Biochemist: The target is Leptospira small ribosomal subunit protein bS16: MVKIRLQRTGAKNNPHYRVVAADARSPRDGKFIDILGHYHPAEVKSQTVLDKEKILGWLSKGAQPTGTVLNLIKHEGIWAEYKQSLKK

The starting binder is a nanobody: QVQLVESGGGSVQAGGSLRLSCAASGQNFSIDYAGWFRQAPGKEREGVAALDAGSGSTYYADSVKGRFTVSLDNAKNTVYLQMNSLKPEDTALYYCAAIVLLRDSSGNEDLEAYWGQGTQVTVSA

Computed backbone of the complex, before any changes:
């Protein structure tokens, strides 16, 4: 099963999280399949940068976002687009 | 699940100080990143201060630098915001937020964000 989840970056001076597609059995900081965006929790307007096309692609393949990622996807309008794409 | 509860809000005169607390409770978690946000009436929510629990690095909005200090007590899972030299424009509903590392019953670990309900800070001229 593929999850869309947060992963902490290794950069000390740049405290960001990646939004990644990863196997559900992979460790939190382990290998990921794809980078789908970035999340910077300290800033509201520049807080979240998501790759919409990649996320829509993974959602269509059955990838499961975590609760936090789902909220980000909803806030950015991507979830609404995904639901609309199911209506073909 | 993790719950964040803010406290320490209230009314104070300009130039005064307040200390906000945000207690995190739950099982099998640790705080990875925590911060404070605020929203004044008619304005967008803005980030105020944040702390990286691993490195200890802190981040502040320009409007509060030198006046506010964020800190974390890992033993109590409590995030603090010391607010000094308060101004009327600091009046807002202050929210705590944290990204925590959760471990489930299968040993899987995931990062999840939680928000508190907010505590009101009012600064009179």
């Amino acid at each position: 099963m593929v999850k869309i989840r947060l992963q902490r970056t290794g950069a000390k001076n740049n405290p960001h999280y990646r939004v990644v597609a990863a196997d559900a059995r992979s460790p939190r900081d382990g290998k990921f399949i794809d980078i789908l965006g970035h999340y910077h929790p300290a800033e509201v307007k520049s807080q979240t940068v998501l790759d919409k096309e990649k996320i829509l692609g993974w959602l269509s393949k059955g990838a499961q976002p975590t609760g936090t990622v789902l909220n980000l996807i909803k806030h950015e309008g991507i979830w609404a687009e995904y639901k609309q794409s199911l209506k073909k | 699940q993790v719950q964040l509860v803010e406290s320490g809000g209230g009314s104070v005169q300009a130039g005064g100080s307040l200390r906000l607390s945000c207690a995190a409770s739950g099982q099998n978690f640790s705080i990875d990143y925590a911060g404070w946000f605020r929203q004044a009436p008619g304005k967008e929510r803005e980030g105020v201060a944040a702390l990286d629990a691993g490195s200890g690095s802190t981040y502040y909005a320009d409007s509060v630098k030198g006046r506010f200090t964020v800190s974390l007590d890992n033993a109590k899972n409590t995030v603090y915001l010391q607010m000094n030299s308060l101004k009327p424009e600091d009046t807002a509903l202050y929210y705590c937020a944290a990204i925590v590392l959760l471990r489930d019953s299968s040993g899987n670990e995931d990062l999840e964000a939680y928000w508190g309900q907010g505590t009101q800070v009012t600064v009179s001229a």

Where is the site?

Structural biologist: Numbering sequentially along each chain, it spans target strands bearing Lys3, Leu6, Arg8, Tyr17 and Tyr39, loops bearing Pro15, Arg28, Pro41 and Ala42, and a helix at Gly67 to Val69. Every structure and effect here is computed, with nothing measured at the bench.

Biochemist: Is round one, p.Glu109Trp, p.Leu111Asp and p.Ala113Glu, bad news for binding?

Structural biologist: No, predicted binding rises sharply, making this the template for further mutations. The starting binder has no reliable placement, but now CDR3 docks. Its Trp109 lies against target Arg28, Asp111 hydrogen-bonds to target Thr66, Thr68 and the Leu6 backbone, and Glu113 to target Tyr39. No mutation can be credited alone yet.

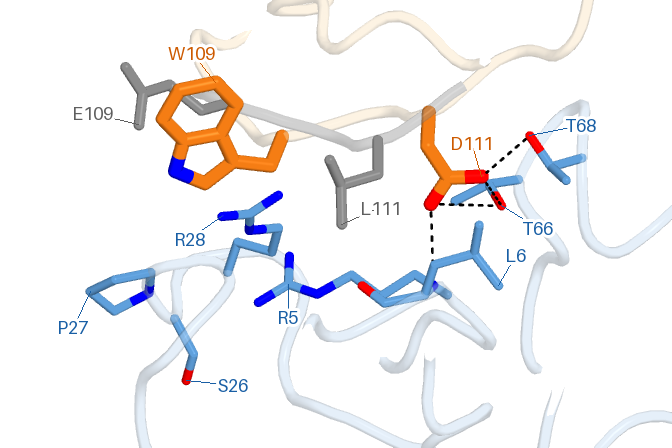
Mutations p.Leu111Asp and p.Glu109Trp near target Leu6, Arg28 and Thr68, with old side chains gray, new ones orange and target residues blue. The close-ups each come from a single predicted structure, whose polar contacts are dashed; the text follows the consensus of the predictions, so the two can differ.

Biochemist: Does p.Asp32Trp, in CDR1, lose affinity?

Structural biologist: No, predicted affinity is about preserved, and the template stays. Salt bridges to target Arg8 and Arg28 give way to packing against target Leu6, Gln7, Arg8 and Tyr17, apparently an even trade.

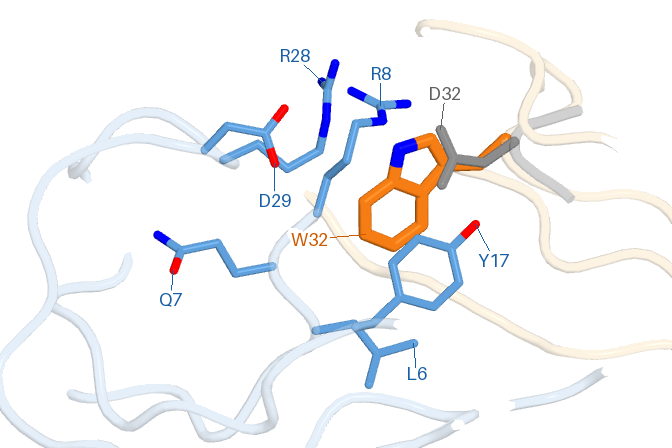
Mutation p.Asp32Trp among target Arg8, Tyr17 and Arg28.

Biochemist: Your verdict on p.Glu113Val: tighter, looser or the same?

Structural biologist: Looser, as modelled. Valine keeps the backbone hydrogen bond to target Thr68 and touches target Asn71, but cannot hydrogen-bond to target Tyr39, which also loses contact with binder Ile99. Those losses probably explain it.

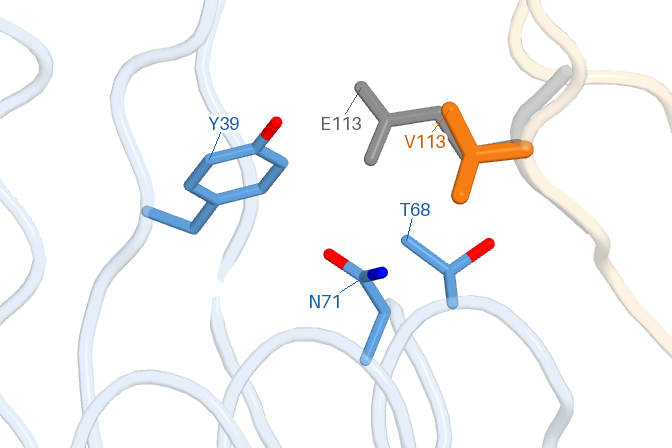
Mutation p.Glu113Val with target Tyr39, Thr68 and Asn71.

Biochemist: I only have budget for improvements. Does p.Tyr33Phe with p.Ser55Thr qualify?

Structural biologist: It qualifies; predicted binding goes up, and both join the template. Lacking the hydroxyl, binder Phe33 gives up a hydrogen bond to the target's Ala42 backbone, but adds Pro15 to its packing against target Tyr17, Pro41 and Ala42. That largely nonpolar patch may suit phenylalanine. In CDR2, Ser55 only grazes target Arg8 and Thr55 has no steady partner, though the two mutations' effects aren't separated.

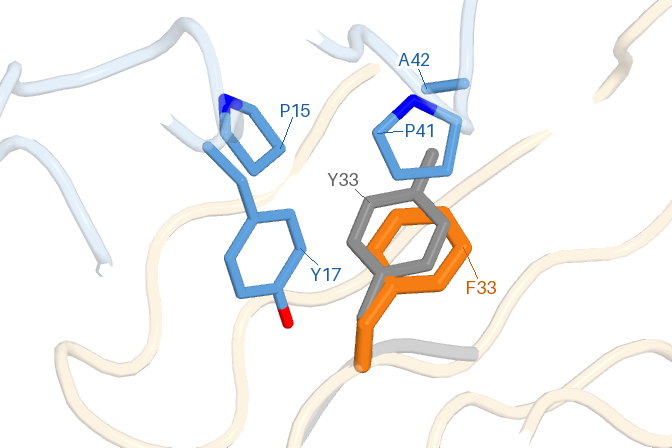
Mutation p.Tyr33Phe with target Pro15, Tyr17, Pro41 and Ala42.

Biochemist: Will the variant with p.Phe33Tyr, p.Asp110Glu and p.Asp111Leu bind worse?

Structural biologist: Yes, it is predicted to, and the binder shifts. Its Tyr33 regains that backbone bond, and Glu110 leaves target Thr66 and Gly67 for salt bridges with target Lys3 and Arg5. Binder Leu111 swaps aspartate's hydrogen bonds for packing around target Leu6 and Tyr17, a plausible source of the loss.

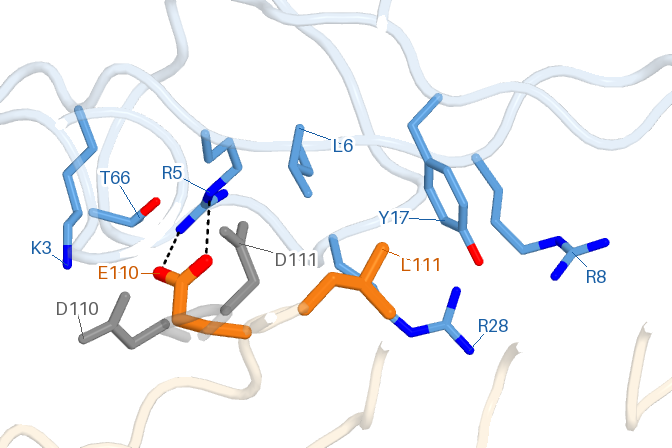
Mutations p.Asp111Leu and p.Asp110Glu near target Lys3, Arg5, Leu6 and Thr66.

Biochemist: Does p.Ile99Phe with p.Asp111Phe spell trouble?

Structural biologist: Yes, predicted binding suffers badly, with no dependable docking. In the template, CDR3's Ile99 nestles among target Leu6, Tyr17, Tyr39 and Pro41. A ring may crowd that space, while phenylalanine at binder position 111 cannot supply aspartate's side-chain hydrogen bonds.

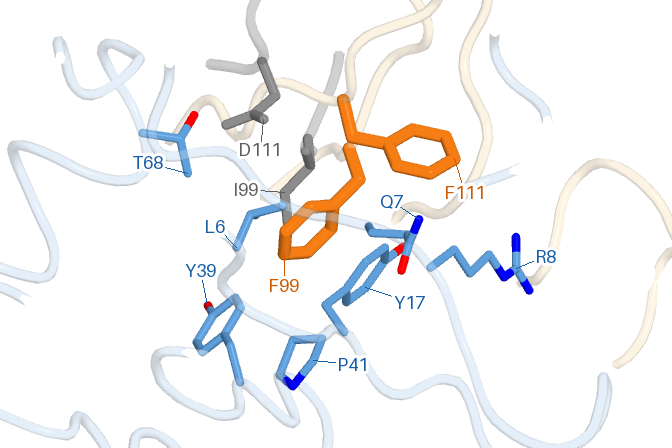
Mutations p.Asp111Phe and p.Ile99Phe near target Leu6, Tyr17, Tyr39 and Thr68.

Biochemist: Does p.Leu101Ser, in CDR3, cost affinity?

Structural biologist: Yes, much predicted affinity is lost. Leucine rests against target Arg28; serine hydrogen-bonds to it instead, and binder Asp32 loses its bond to target Tyr17. This template seems to need nonpolar bulk beside that arginine.

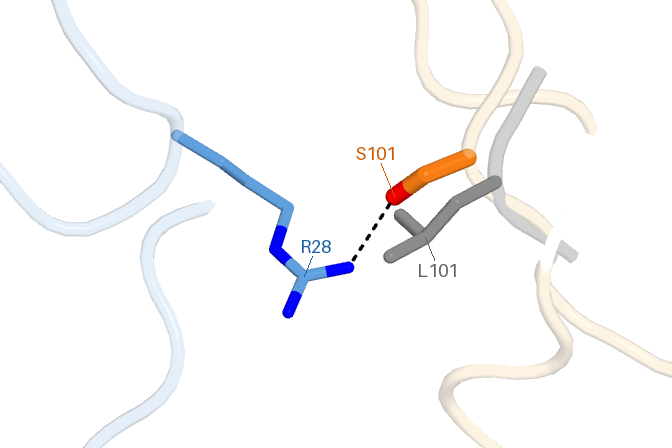
Mutation p.Leu101Ser beside target Arg28.

Biochemist: Tighter, looser or unchanged for p.Asp32Phe, p.Asp52Trp and p.Asp104Gln?

Structural biologist: Far looser in the prediction, with no credible complex. All three binder aspartates form salt bridges in the template: Asp32 with target Arg8 and Arg28, CDR2's Asp52 with Arg8, and CDR3's Asp104 with target Lys3. Removing them together probably spoils the match to this basic surface.

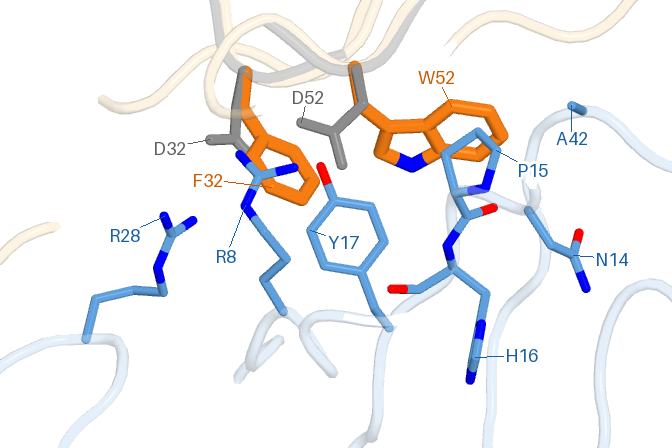
Mutations p.Asp32Phe and p.Asp52Trp laid onto the template's pose, near target Arg8, Tyr17 and Arg28.

Biochemist: Does p.Leu101Asn earn a place in my budget?

Structural biologist: It doesn't; predicted binding falls steeply. No trustworthy placement remains to inspect, but like serine, polar asparagine may poorly replace leucine against target Arg28.

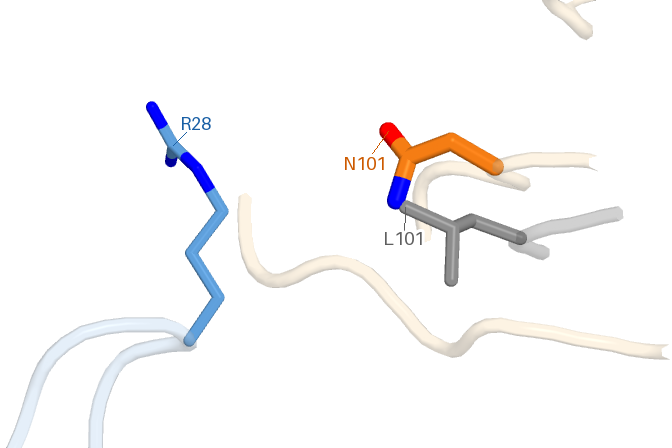
Mutation p.Leu101Asn beside target Arg28.

Biochemist: Is p.Asp111Leu alone going to bind worse?

Structural biologist: Yes, worse, as computed. Leucine contacts target Leu6, Gln7 and Tyr17 but abandons the hydrogen bonds to target Leu6, Thr66, Gly67 and Thr68. Binder Asp32 also loses its bridge to target Arg28. This round suggests that packing cannot replace the polar network.

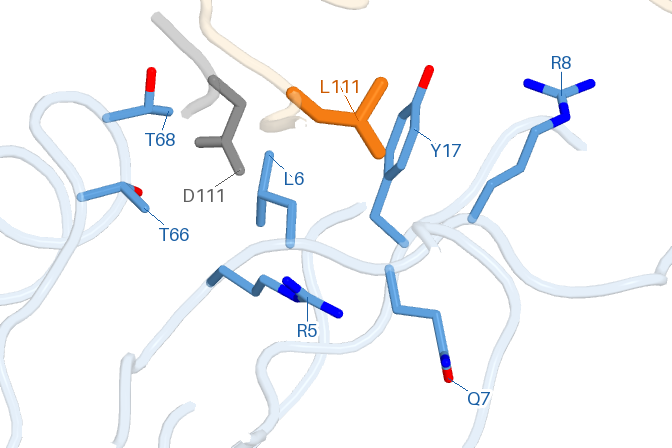
Mutation p.Asp111Leu with target Leu6, Tyr17, Thr66 and Thr68.

Biochemist: Are p.Phe33Tyr, p.Asp111Leu and p.Glu113Leu together bad news?

Structural biologist: Yes, modelled binding suffers greatly, and the docking becomes uncertain. The binder loses the side chains that hydrogen-bond to target Thr66, Thr68 and Tyr39, and those losses may compound. The restored hydroxyl's share is unknown.

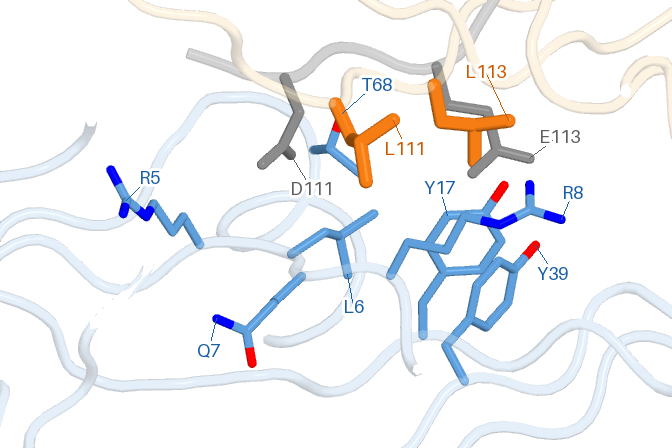
Mutations p.Asp111Leu and p.Glu113Leu near target Leu6, Tyr39 and Thr68.

Biochemist: Does p.Asn108Tyr lose affinity?

Structural biologist: No, it gains predicted affinity and becomes the template. This CDR3 asparagine touches only target Ala24, whereas the larger ring also reaches target Met1, plausibly burying more surface. Binder Glu44 adds a salt bridge to target Lys45, and binder Asp111 another hydrogen bond to target Thr68.

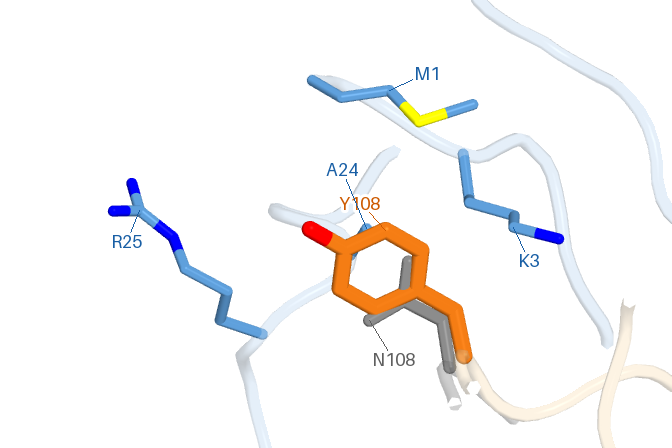
Mutation p.Asn108Tyr with target Met1 and Ala24.

Biochemist: What's the verdict on p.Asp32Trp in this template?

Structural biologist: About the same predicted binding, so it isn't kept. Again, broad packing from target Leu6 to Arg8 and on Tyr17 seems to offset the lost salt bridges.

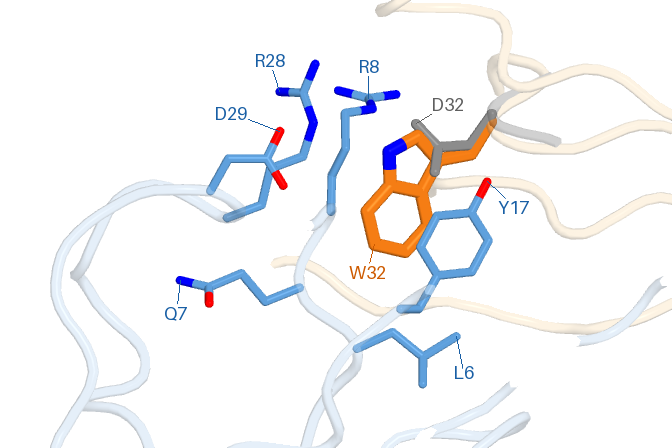
Mutation p.Asp32Trp near target Leu6, Arg8, Tyr17 and Arg28.

Biochemist: Do p.Asp32Trp, p.Gly54Arg and p.Leu101Ser together merit funding?

Structural biologist: They don't; expected binding goes down. Binder Trp32 replaces salt bridges with packing, and Ser101 replaces packing with a hydrogen bond to target Arg28. In CDR2, where glycine merely brushes target Arg8, Arg54 bonds to the target's Thr9 backbone but puts positive charge beside Arg8, which may repel it.

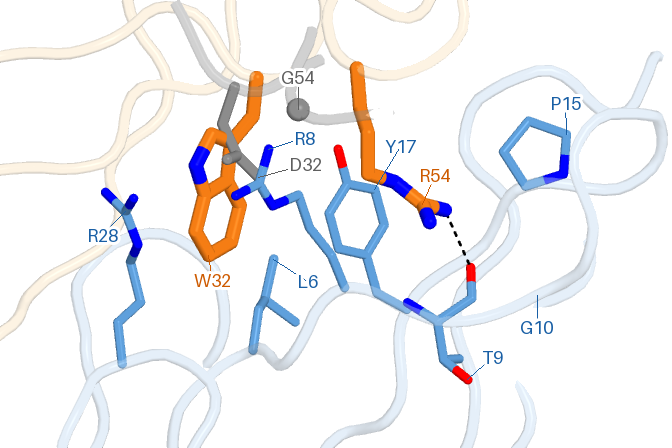
Mutations p.Asp32Trp and p.Gly54Arg near target Arg8, Thr9 and Arg28.

Biochemist: Will combining p.Asp32Trp, p.Tyr59Gln and p.Asp110Ser weaken binding?

Structural biologist: Yes, severely in the prediction, leaving no convincing arrangement. Besides Asp32, the binder gives up CDR2's Tyr59 ring against target Pro15 and Ala42, and Asp110's hydrogen bond to the target's Gly67 backbone. This round cannot apportion the blame.

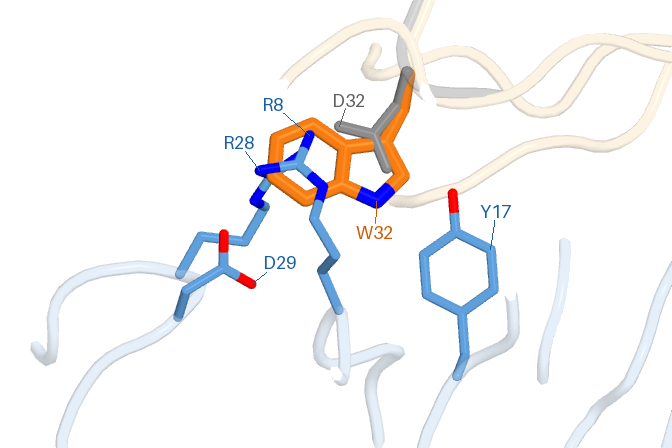
Mutation p.Asp32Trp laid onto the template's pose, near target Arg8, Tyr17 and Arg28.

Biochemist: Frankly, is p.Asp110Ser alone bad news?

Structural biologist: Yes, predicted binding suffers heavily. Serine hardly reaches target Thr66 and loses the bond to target Gly67. Aspartate's reach and negative charge probably suit the start of that helix.

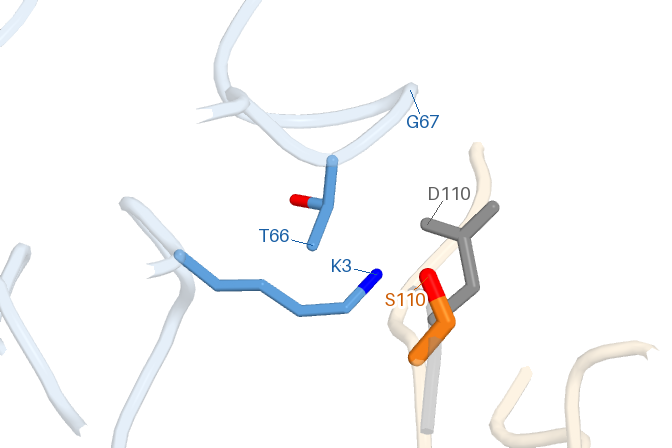
Mutation p.Asp110Ser with target Lys3, Thr66 and Gly67.

Biochemist: Does p.Asp32Trp with p.Leu101Ser sacrifice affinity?

Structural biologist: No, computed affinity roughly holds, and the template stands. Binder Ser101 again hydrogen-bonds to target Arg28, but Trp32 now lies against that arginine in place of a salt bridge. It may supply the packing leucine otherwise provides, explaining why serine is tolerated here.

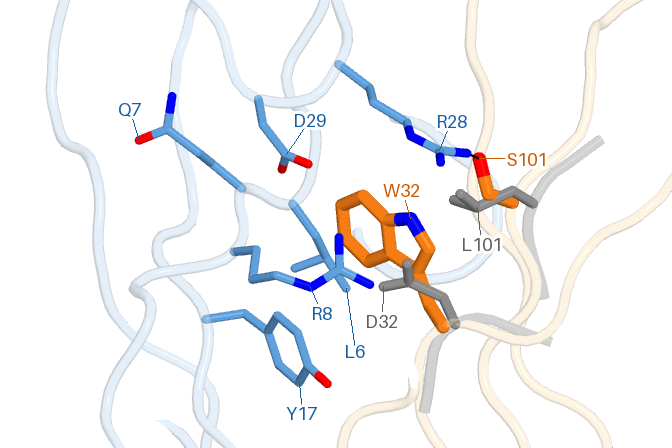
Mutations p.Asp32Trp and p.Leu101Ser near target Arg8, Tyr17 and Arg28.

Biochemist: And p.Gly54Arg alone: tighter, looser or the same?

Structural biologist: Looser, by prediction. Unlike glycine, arginine forms a salt bridge with target Asp29, but it also approaches target Arg28, and binder Asp52, Ser57 and Tyr59 lose contacts. Like-charge repulsion is again a plausible cause.

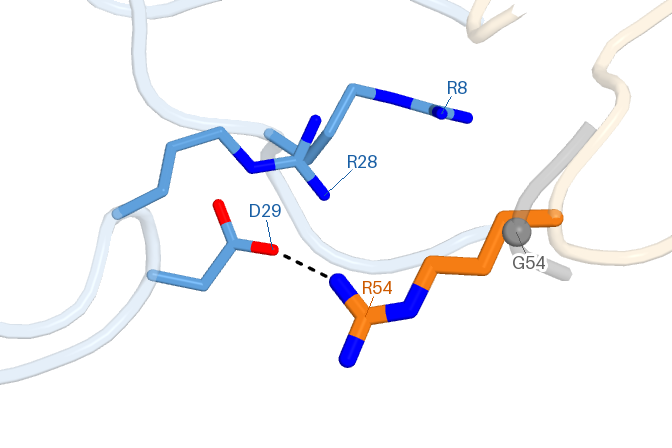
Mutation p.Gly54Arg with target Arg8, Arg28 and Asp29.

Biochemist: Which design comes out best?

Structural biologist: The one carrying p.Tyr33Phe, p.Ser55Thr, p.Asn108Tyr, p.Glu109Trp, p.Leu111Asp and p.Ala113Glu, predicted to bind far better than the start, with a confidently modelled interface: QVQLVESGGGSVQAGGSLRLSCAASGQNFSIDFAGWFRQAPGKEREGVAALDAGTGSTYYADSVKGRFTVSLDNAKNTVYLQMNSLKPEDTALYYCAAIVLLRDSSGYWDDEEYWGQGTQVTVSA

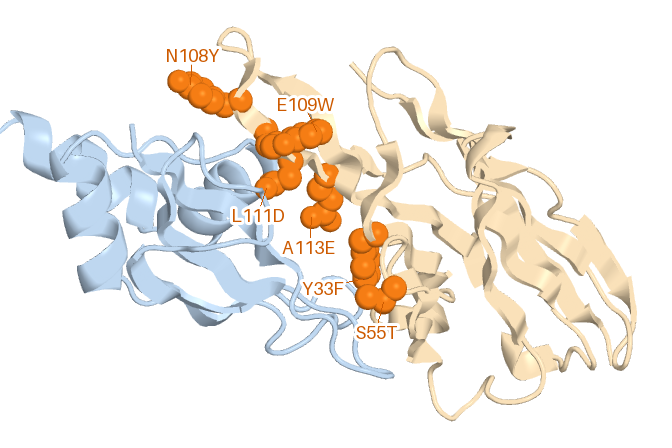
The whole complex, with the target pale blue, the binder pale orange and side chains that differ from the start as orange spheres.

Biochemist: So what does this target want from a binder?

Structural biologist: The predictions favor an acidic, hydrogen-bonding CDR3, with Asp110 and Asp111 at target Thr66 to Thr68, and Glu113 at target Tyr39. Around it they favor hydrophobic or aromatic packing: binder Phe33 and Ile99 against target Tyr17 and Pro41, Leu101 against target Arg28, and Tyr108 against target Met1 and Ala24. Binder Asp32, Asp52 and Asp104 meet the target's positive charges, although tryptophan serves about equally at 32.

They argue against hydrophobic replacements at binder positions 111 and 113, serine at 110, arginine at 54 and removing several acids at once. A small polar residue at 101 is also disfavored, with serine tolerated only alongside Trp32.